# Mutating a nanobody against a dihydrolipoamide acetyltransferase

The target is the dihydrolipoamide acetyltransferase component of the pyruvate dehydrogenase complex from Nostocales, possibly a single domain of it.

Target sequence: MSRPFKIEIAESEEELKKRLQTANLGNQKEKLIMLWWIKSGQVKEQQEIGKRLAKDTSTVTRWLQKYRTGGLHELLEMKKALLCKTQNS

Starting nanobody, numbered sequentially rather than by an antibody scheme: EVQLLESGGGLVQPGGSLRLSCAASGRLFDDASLAWFRQAPGKERELVSEIIVGTVIIYADSVKGRFTISRDNSKNTLYLQMNSLKPEDTAVYYCNAVEPGRGGRDNYWGQGTLVTVSS

Co-folded model of the target and the binder:
Amino acid sequence: MSRPFKIEIAESEEELKKRLQTANLGNQKEKLIMLWWIKSGQVKEQQEIGKRLAKDTSTVTRWLQKYRTGGLHELLEMKKALLCKTQNS
Amino acid sequence: EVQLLESGGGLVQPGGSLRLSCAASGRLFDDASLAWFRQAPGKERELVSEIIVGTVIIYADSVKGRFTISRDNSKNTLYLQMNSLKPEDTAVYYCNAVEPGRGGRDNYWGQGTLVTVSS
Repeated sequence: MSRPFKIEIAESEEELKKRLQTANLGNQKEKLIMLWWIKSGQVKEQQEIGKRLAKDTSTVTRWLQKYRTGGLHELLEMKKALLCKTQNS
Repeated sequence: EVQLLESGGGLVQPGGSLRLSCAASGRLFDDASLAWFRQAPGKERELVSEIIVGTVIIYADSVKGRFTISRDNSKNTLYLQMNSLKPEDTAVYYCNAVEPGRGGRDNYWGQGTLVTVSS
């Protein structure tokens, strides 16, 4: 039996639903789906999220850490339009 | 209470196609999350595709471009169109429905339909 993870999802199910319905970027959708599964009680283990999204568990762990430290804004990288230190610059 | 019944499974050659159906008896909300899972012999059950909260669709990487999930609300039926089938798609396929806002308490499963892809 895998251990349940502990994380509090600040957004309501209705708020997550609205964001999922309007999300345009693929990786933002996956991050919102992760939060939805957690908030709705459908998934209780990080490994299951990784299996469903075909992501390494380490990727899921990193997403959850970003969410813990900077909420939805940090998790979704809301300020990444033209400013990026890791791309071609 | 909702009951789910899968149909459309069978034996098919590699490269073939099948359409699975999942008929729901009873009421499902329009924004219920509907999914297909599969379980191959000796393996854990895995997500194949899902319509999340009635609008967002995802597919497992292994089936992208080959499988299409859809819903017919007038018939209260979920479908999985499976094209370009491979032996690795052999599994029992399960229909799953989850009502929103229930914390997963209203999570319904069908009994499964067997798909065998073999020459």

All structures and binding outcomes here are computed, and none is measured.

## Round 1: I57T, I58Y and R105Y

The predicted consequence of I57T, I58Y and R105Y is stronger binding than in the starting design. In CDR2, Thr57 gains a backbone hydrogen bond with target Lys29, where isoleucine had no stable partner. Ile58 lay against target Trp37, whereas Tyr58 meets Lys29, Glu30 and Ile33 and hydrogen-bonds to Glu30. In CDR3, the unengaged Arg105 gives way to a tyrosine that rests against target Glu13, Trp36 and Ser40 and hydrogen-bonds to Glu13.

Tyrosine suits such mixed surfaces, offering both a ring and a hydroxyl. However, the pose also shifts, and no single mutation can take the credit. This variant becomes the incumbent, the design to beat.

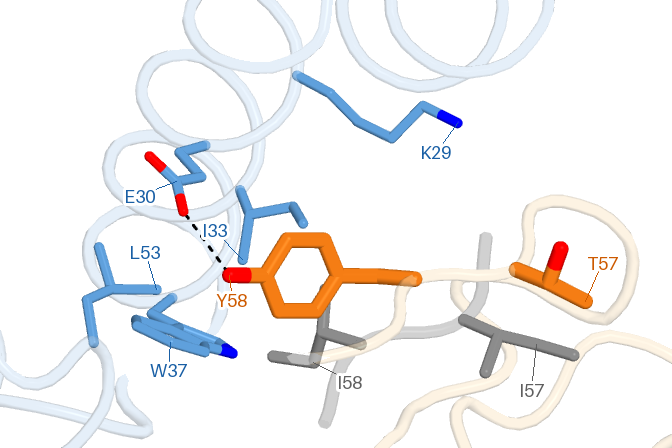
I58Y and I57T near target Lys29, Glu30, Ile33 and Trp37, with old side chains gray, new ones orange and target residues blue. Here and below, any dashes link polar atoms that lie close in one sampled model; the discussion ignores those that don't recur across predictions.

## Round 2: S33V, Y105L and N107S

The S33V, Y105L, N107S variant shows greatly reduced predicted binding. The model cannot place it reliably, so its contacts are unknown. Binder Ser33 and Asn107 only graze target Trp36 and Gln42, respectively. Losing Tyr105 is the likelier problem, since leucine cannot supply its hydrogen bond to target Glu13.

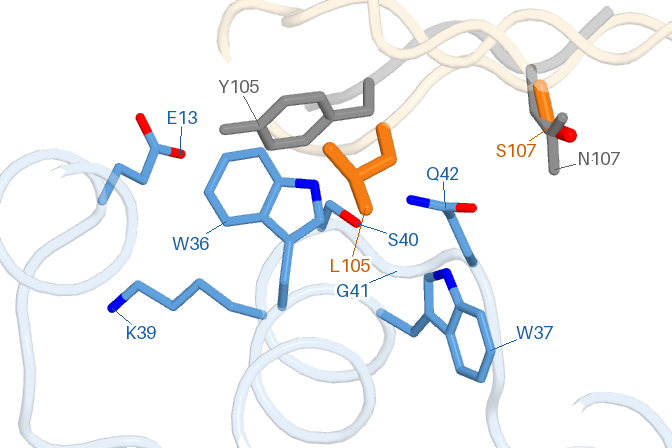
Y105L and N107S laid onto the incumbent's pose, near target Glu13, Trp36, Ser40 and Gln42.

## Round 3: Y58K

Our model suggests that Y58K severely hinders recognition of the target, and no dependable complex emerges. Lysine might seem a natural partner for target Glu30, but the binder's tyrosine also covers Ile33 and Lys29. A flexible, charged chain is probably a poor substitute for that ring.

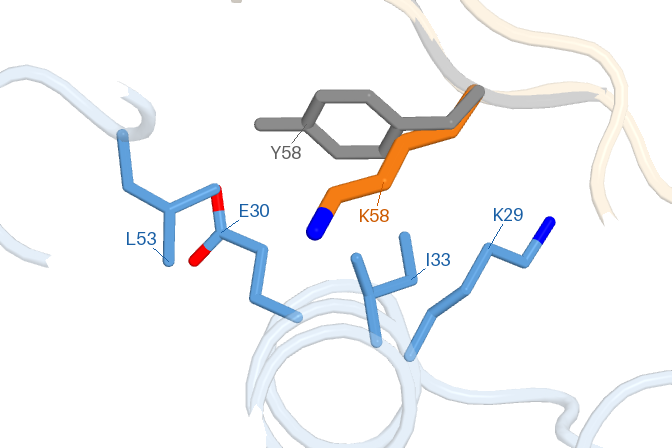
Y58K laid onto the incumbent's pose, beside target Lys29, Glu30 and Ile33.

## Round 4: I52D, Y58F and Y105W

According to the prediction, the I52D, Y58F, Y105W variant binds far worse than the incumbent. Its placement is uncertain. Aspartate puts a charge where binder Ile52 meets the hydrophobic Leu20, Ile33 and Trp36 of the target, and both ring substitutions remove hydroxyls that bond to target glutamates. Any of these could be responsible.

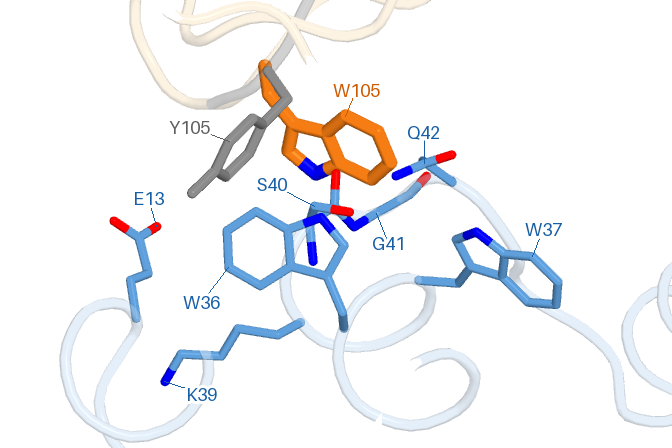
Y105W laid onto the incumbent's pose, near target Glu13, Trp36 and Ser40.

## Round 5: D31T, E50D and N107D

The likely effect of D31T, E50D and N107D is much weaker modelled binding, with no trustworthy pose. Threonine cannot keep the salt bridge from binder Asp31 to target Lys17. Binder Glu50 only brushes target Ile33 and Trp37, and Asn107 is similarly peripheral, so the old contacts may not explain the whole loss.

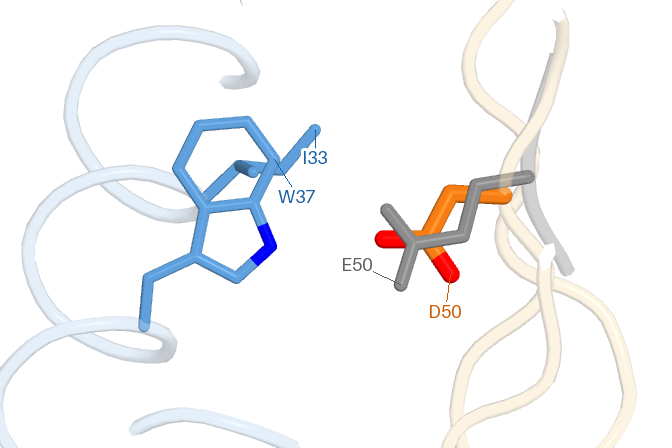
E50D beside target Ile33 and Trp37.

## Round 6: Y105K

Checked in silico, Y105K looks like a downgrade. Lys105 finds no lasting partner, despite its potential attraction to target Glu13. Binder Gly101 and Gly104 recover the backbone hydrogen bonds they made to target Glu13 and Ser40 in the starting design, but these apparently cannot make up for the tyrosine.

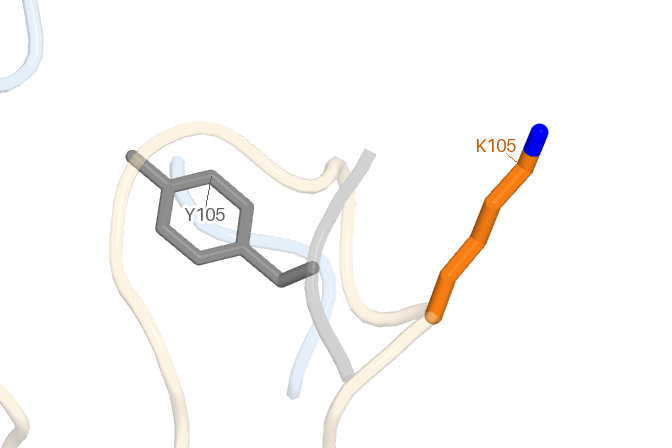
Y105K, with the old binder laid onto the new pose and no target residue close enough to draw.

## Round 7: I52F, V53P and T55D

The predicted consequence of I52F, V53P and T55D, all in CDR2, is strengthened binding. Phe52 keeps isoleucine's contacts with target Leu20 and Ile33 and trades Trp36 for Lys17. Pro53 retains valine's contact with Lys17 but also gives up Trp36, which binder Ser33 now meets. Asp55 loses threonine's faint touch on target Gln21.

The larger ring plausibly fits this hydrophobic patch well, though its contribution is not isolated. All three mutations pass into the new incumbent.

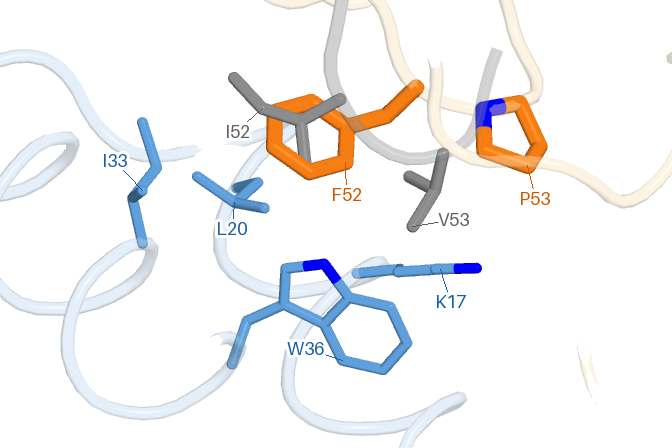
I52F and V53P near target Lys17, Leu20, Ile33 and Trp36.

## Round 8: L28T

The L28T variant shows essentially unchanged predicted binding. Neither side chain at this CDR1 position engages the target consistently, which probably explains the indifference. The incumbent keeps Leu28.

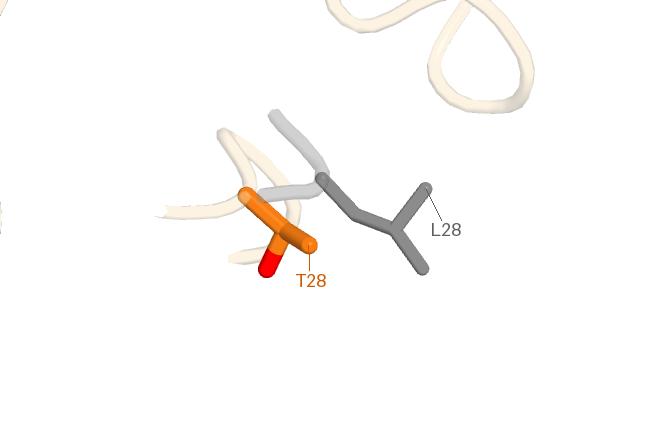
L28T, with no target residue close enough to draw.

## Round 9: Y58E

Our model suggests that Y58E greatly impairs recognition, leaving the binder without a convincing placement. Glutamate could pair with target Lys29 but might be repelled by Glu30. Since lysine also fares badly here, the shared loss of the ring and its hydroxyl is a better explanation than the sign of the charge.

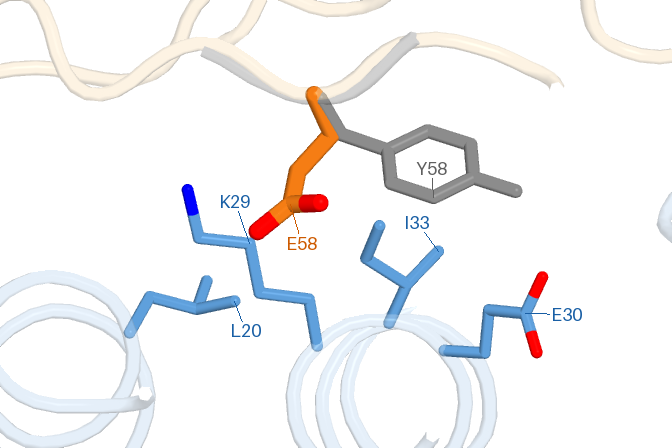
Y58E laid onto the incumbent's pose, near target Lys29, Glu30 and Ile33.

## Round 10: F52L, P100I and Y105F

The F52L, P100I, Y105F variant is predicted to bind far worse than the incumbent, and its pose is unresolved. Leucine shrinks the side chain facing target Lys17, Leu20 and Ile33, while Phe105 lacks the hydroxyl that bonds to target Glu13. Binder Pro100 scarcely reaches Glu13 but may shape CDR3. These effects cannot be separated.

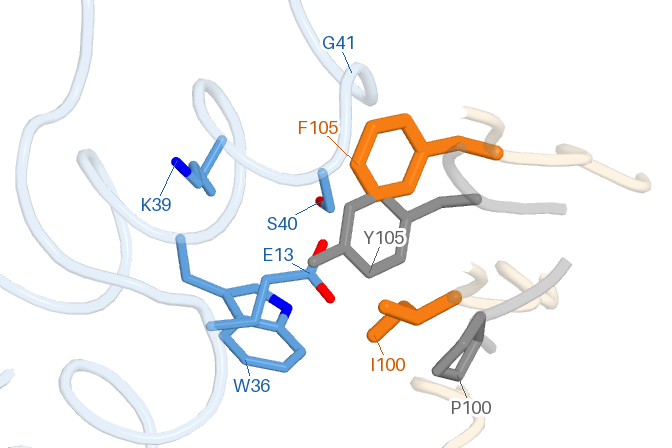
Y105F and P100I near target Glu13, Trp36 and Ser40.

## Round 11: S33W, Y58T and V98L

The expected effect of S33W, Y58T and V98L is that binding gets much weaker. No reliable pose results. Binder Ser33 hydrogen-bonds to target Lys17 and adjoins Trp36, while binder Val98 lies against Trp36 and Gln42, so larger residues may crowd both sites. Threonine also removes the ring at binder position 58.

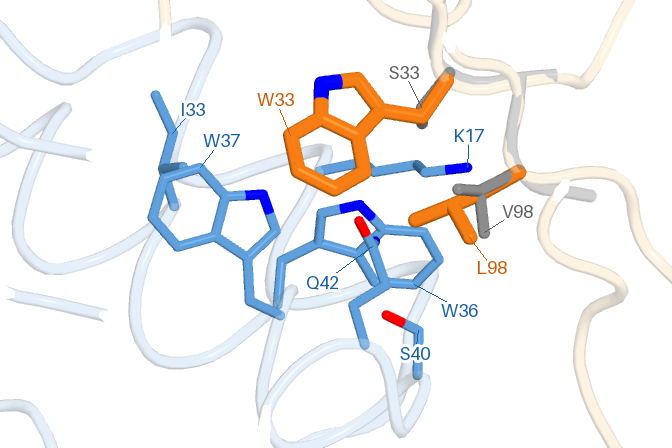
S33W and V98L laid onto the incumbent's pose, near target Lys17, Trp36 and Gln42.

## Round 12: Y105R

In silico, Y105R looks like a major downgrade. The restored arginine makes no persistent contact, forfeiting tyrosine's hold on target Glu13, Trp36 and Ser40. This single reversion suggests that R105Y contributes to the gain in round 1.

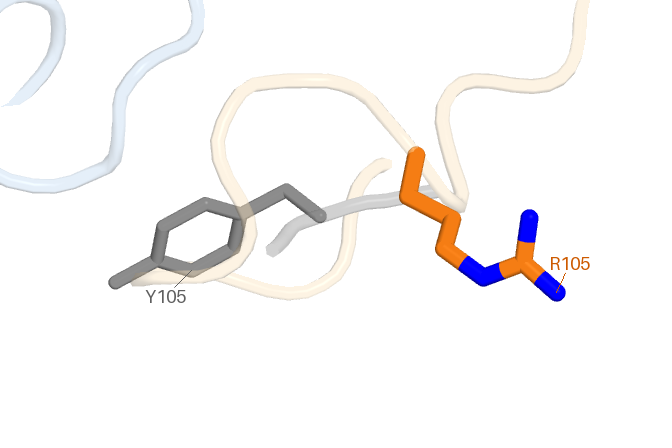
Y105R, with the old binder laid onto the new pose and no target residue close enough to draw.

## Round 13: Y105Q

The computed consequence of Y105Q is greatly weakened binding. Glutamine can donate hydrogen bonds, yet it keeps none of tyrosine's contacts. Backbone hydrogen bonds appear between binder Asp31 and target Lys17 and between binder Gly104 and target Ser40, without compensating. Polarity alone seems insufficient at position 105.

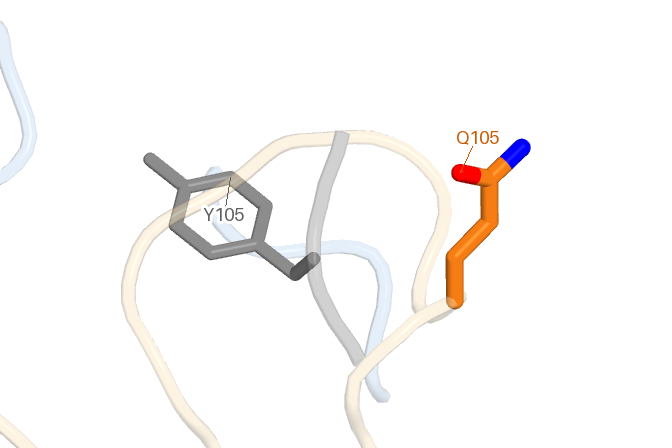
Y105Q, with the old binder laid onto the new pose and no target residue close enough to draw.

## Round 14: F52L, P100L and Y105W

The F52L, P100L, Y105W variant shows sharply reduced predicted binding and cannot be positioned with confidence. Tryptophan is aromatic, but its bulk and differently placed donor may not suit the site by target Glu13 and Trp36. The binder also loses Phe52 and Pro100, so the cause remains open.

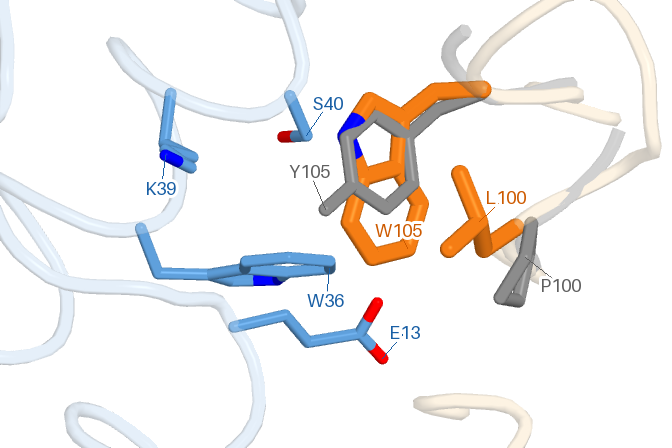
Y105W and P100L laid onto the incumbent's pose, near target Glu13, Trp36 and Ser40.

## Round 15: P53G

Our model suggests that P53G enhances recognition of the target. Glycine keeps only a trace of proline's contact with target Lys17, while binder Asp31 gains a backbone hydrogen bond with that residue. Removing the rigid ring may let the loops settle more comfortably. The bond is unlikely to be the whole story, since it also appears with Y105Q. The Gly53 variant becomes the incumbent.

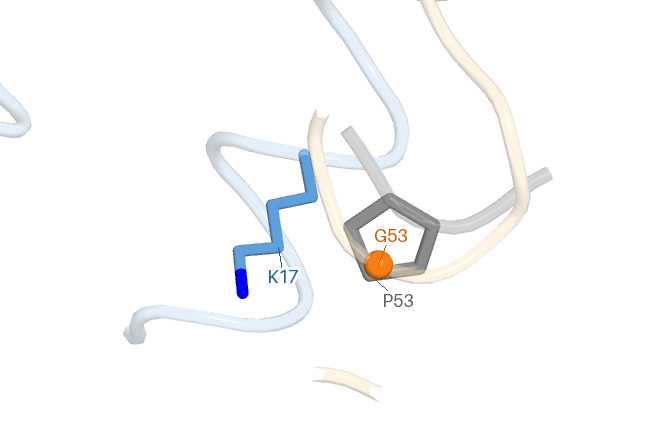
P53G beside target Lys17.

## Round 16: V56W, P100S and Y105R

According to the prediction, the V56W, P100S, Y105R variant binds far worse than the incumbent. Trp56 keeps valine's contacts with target Leu20 and Gln21, adds Lys29 and Ile33, and hydrogen-bonds to the Leu20 backbone. Ser100 trades proline's marginal contact with target Glu13 for a hydrogen bond to Lys17.

Arg105, however, is again unengaged. Binder Asp31 loses its backbone bond with target Lys17, and binder Phe37 and Phe52 part from target Trp37 and Ile33, respectively. Y105R is very costly alone and could account for the result, so the merit of the other mutations is unknown.

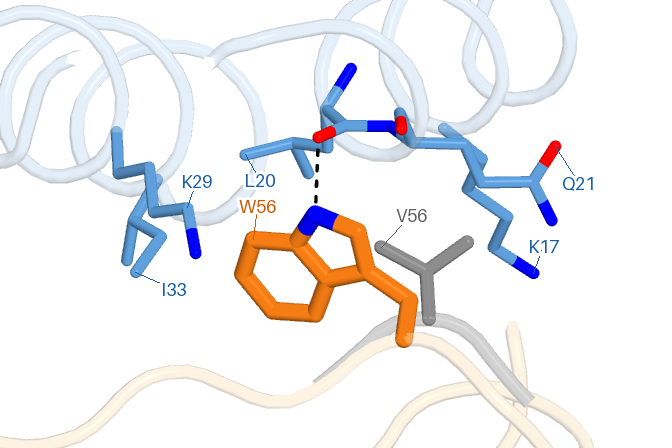
V56W near target Leu20, Gln21, Lys29 and Ile33.

## The resulting design

The best design comes from round 15 and carries I52F, V53G, T55D, I57T, I58Y and R105Y. It is predicted to bind far better than the starting nanobody, with a confidently modelled interface.

Final sequence: EVQLLESGGGLVQPGGSLRLSCAASGRLFDDASLAWFRQAPGKERELVSEIFGGDVTYYADSVKGRFTISRDNSKNTLYLQMNSLKPEDTAVYYCNAVEPGRGGYDNYWGQGTLVTVSS

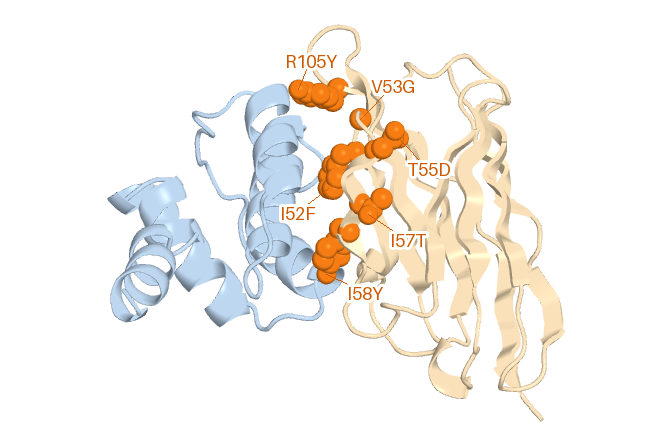
The final complex, with the target pale blue, the binder pale orange and side chains that differ from the start as orange spheres.

## What this target wants from a binder

The predictions most clearly favor tyrosine at binder positions 58 and 105. Each lays a ring against a target helix and hydrogen-bonds to a glutamate: Tyr58 at Ile33 and Glu30, and Tyr105 at Trp36 and Glu13. They also favor a hydrophobic residue at binder position 52, where the final phenylalanine meets target Lys17, Leu20, Ile33 and Trp36, and glycine over proline at 53.

The supporting positions are less well tested. Binder Asp31 and the small, polar Ser33 engage target Lys17, and Thr57 bonds with target Lys29. The compact Val56 and Val98 lie against target Leu20 and Trp36, respectively. From the binder's framework, Phe37 and Leu47 meet target Trp37, and Glu44 forms a salt bridge with target Lys51.

The predictions argue against lysine or glutamate at position 58 and lysine, arginine or glutamine at 105, even where a nearby opposite charge looks inviting. Other rings at these sites, aspartate at 52 and bulk at 33 fare badly only in combination with other mutations, so they remain suspect rather than excluded.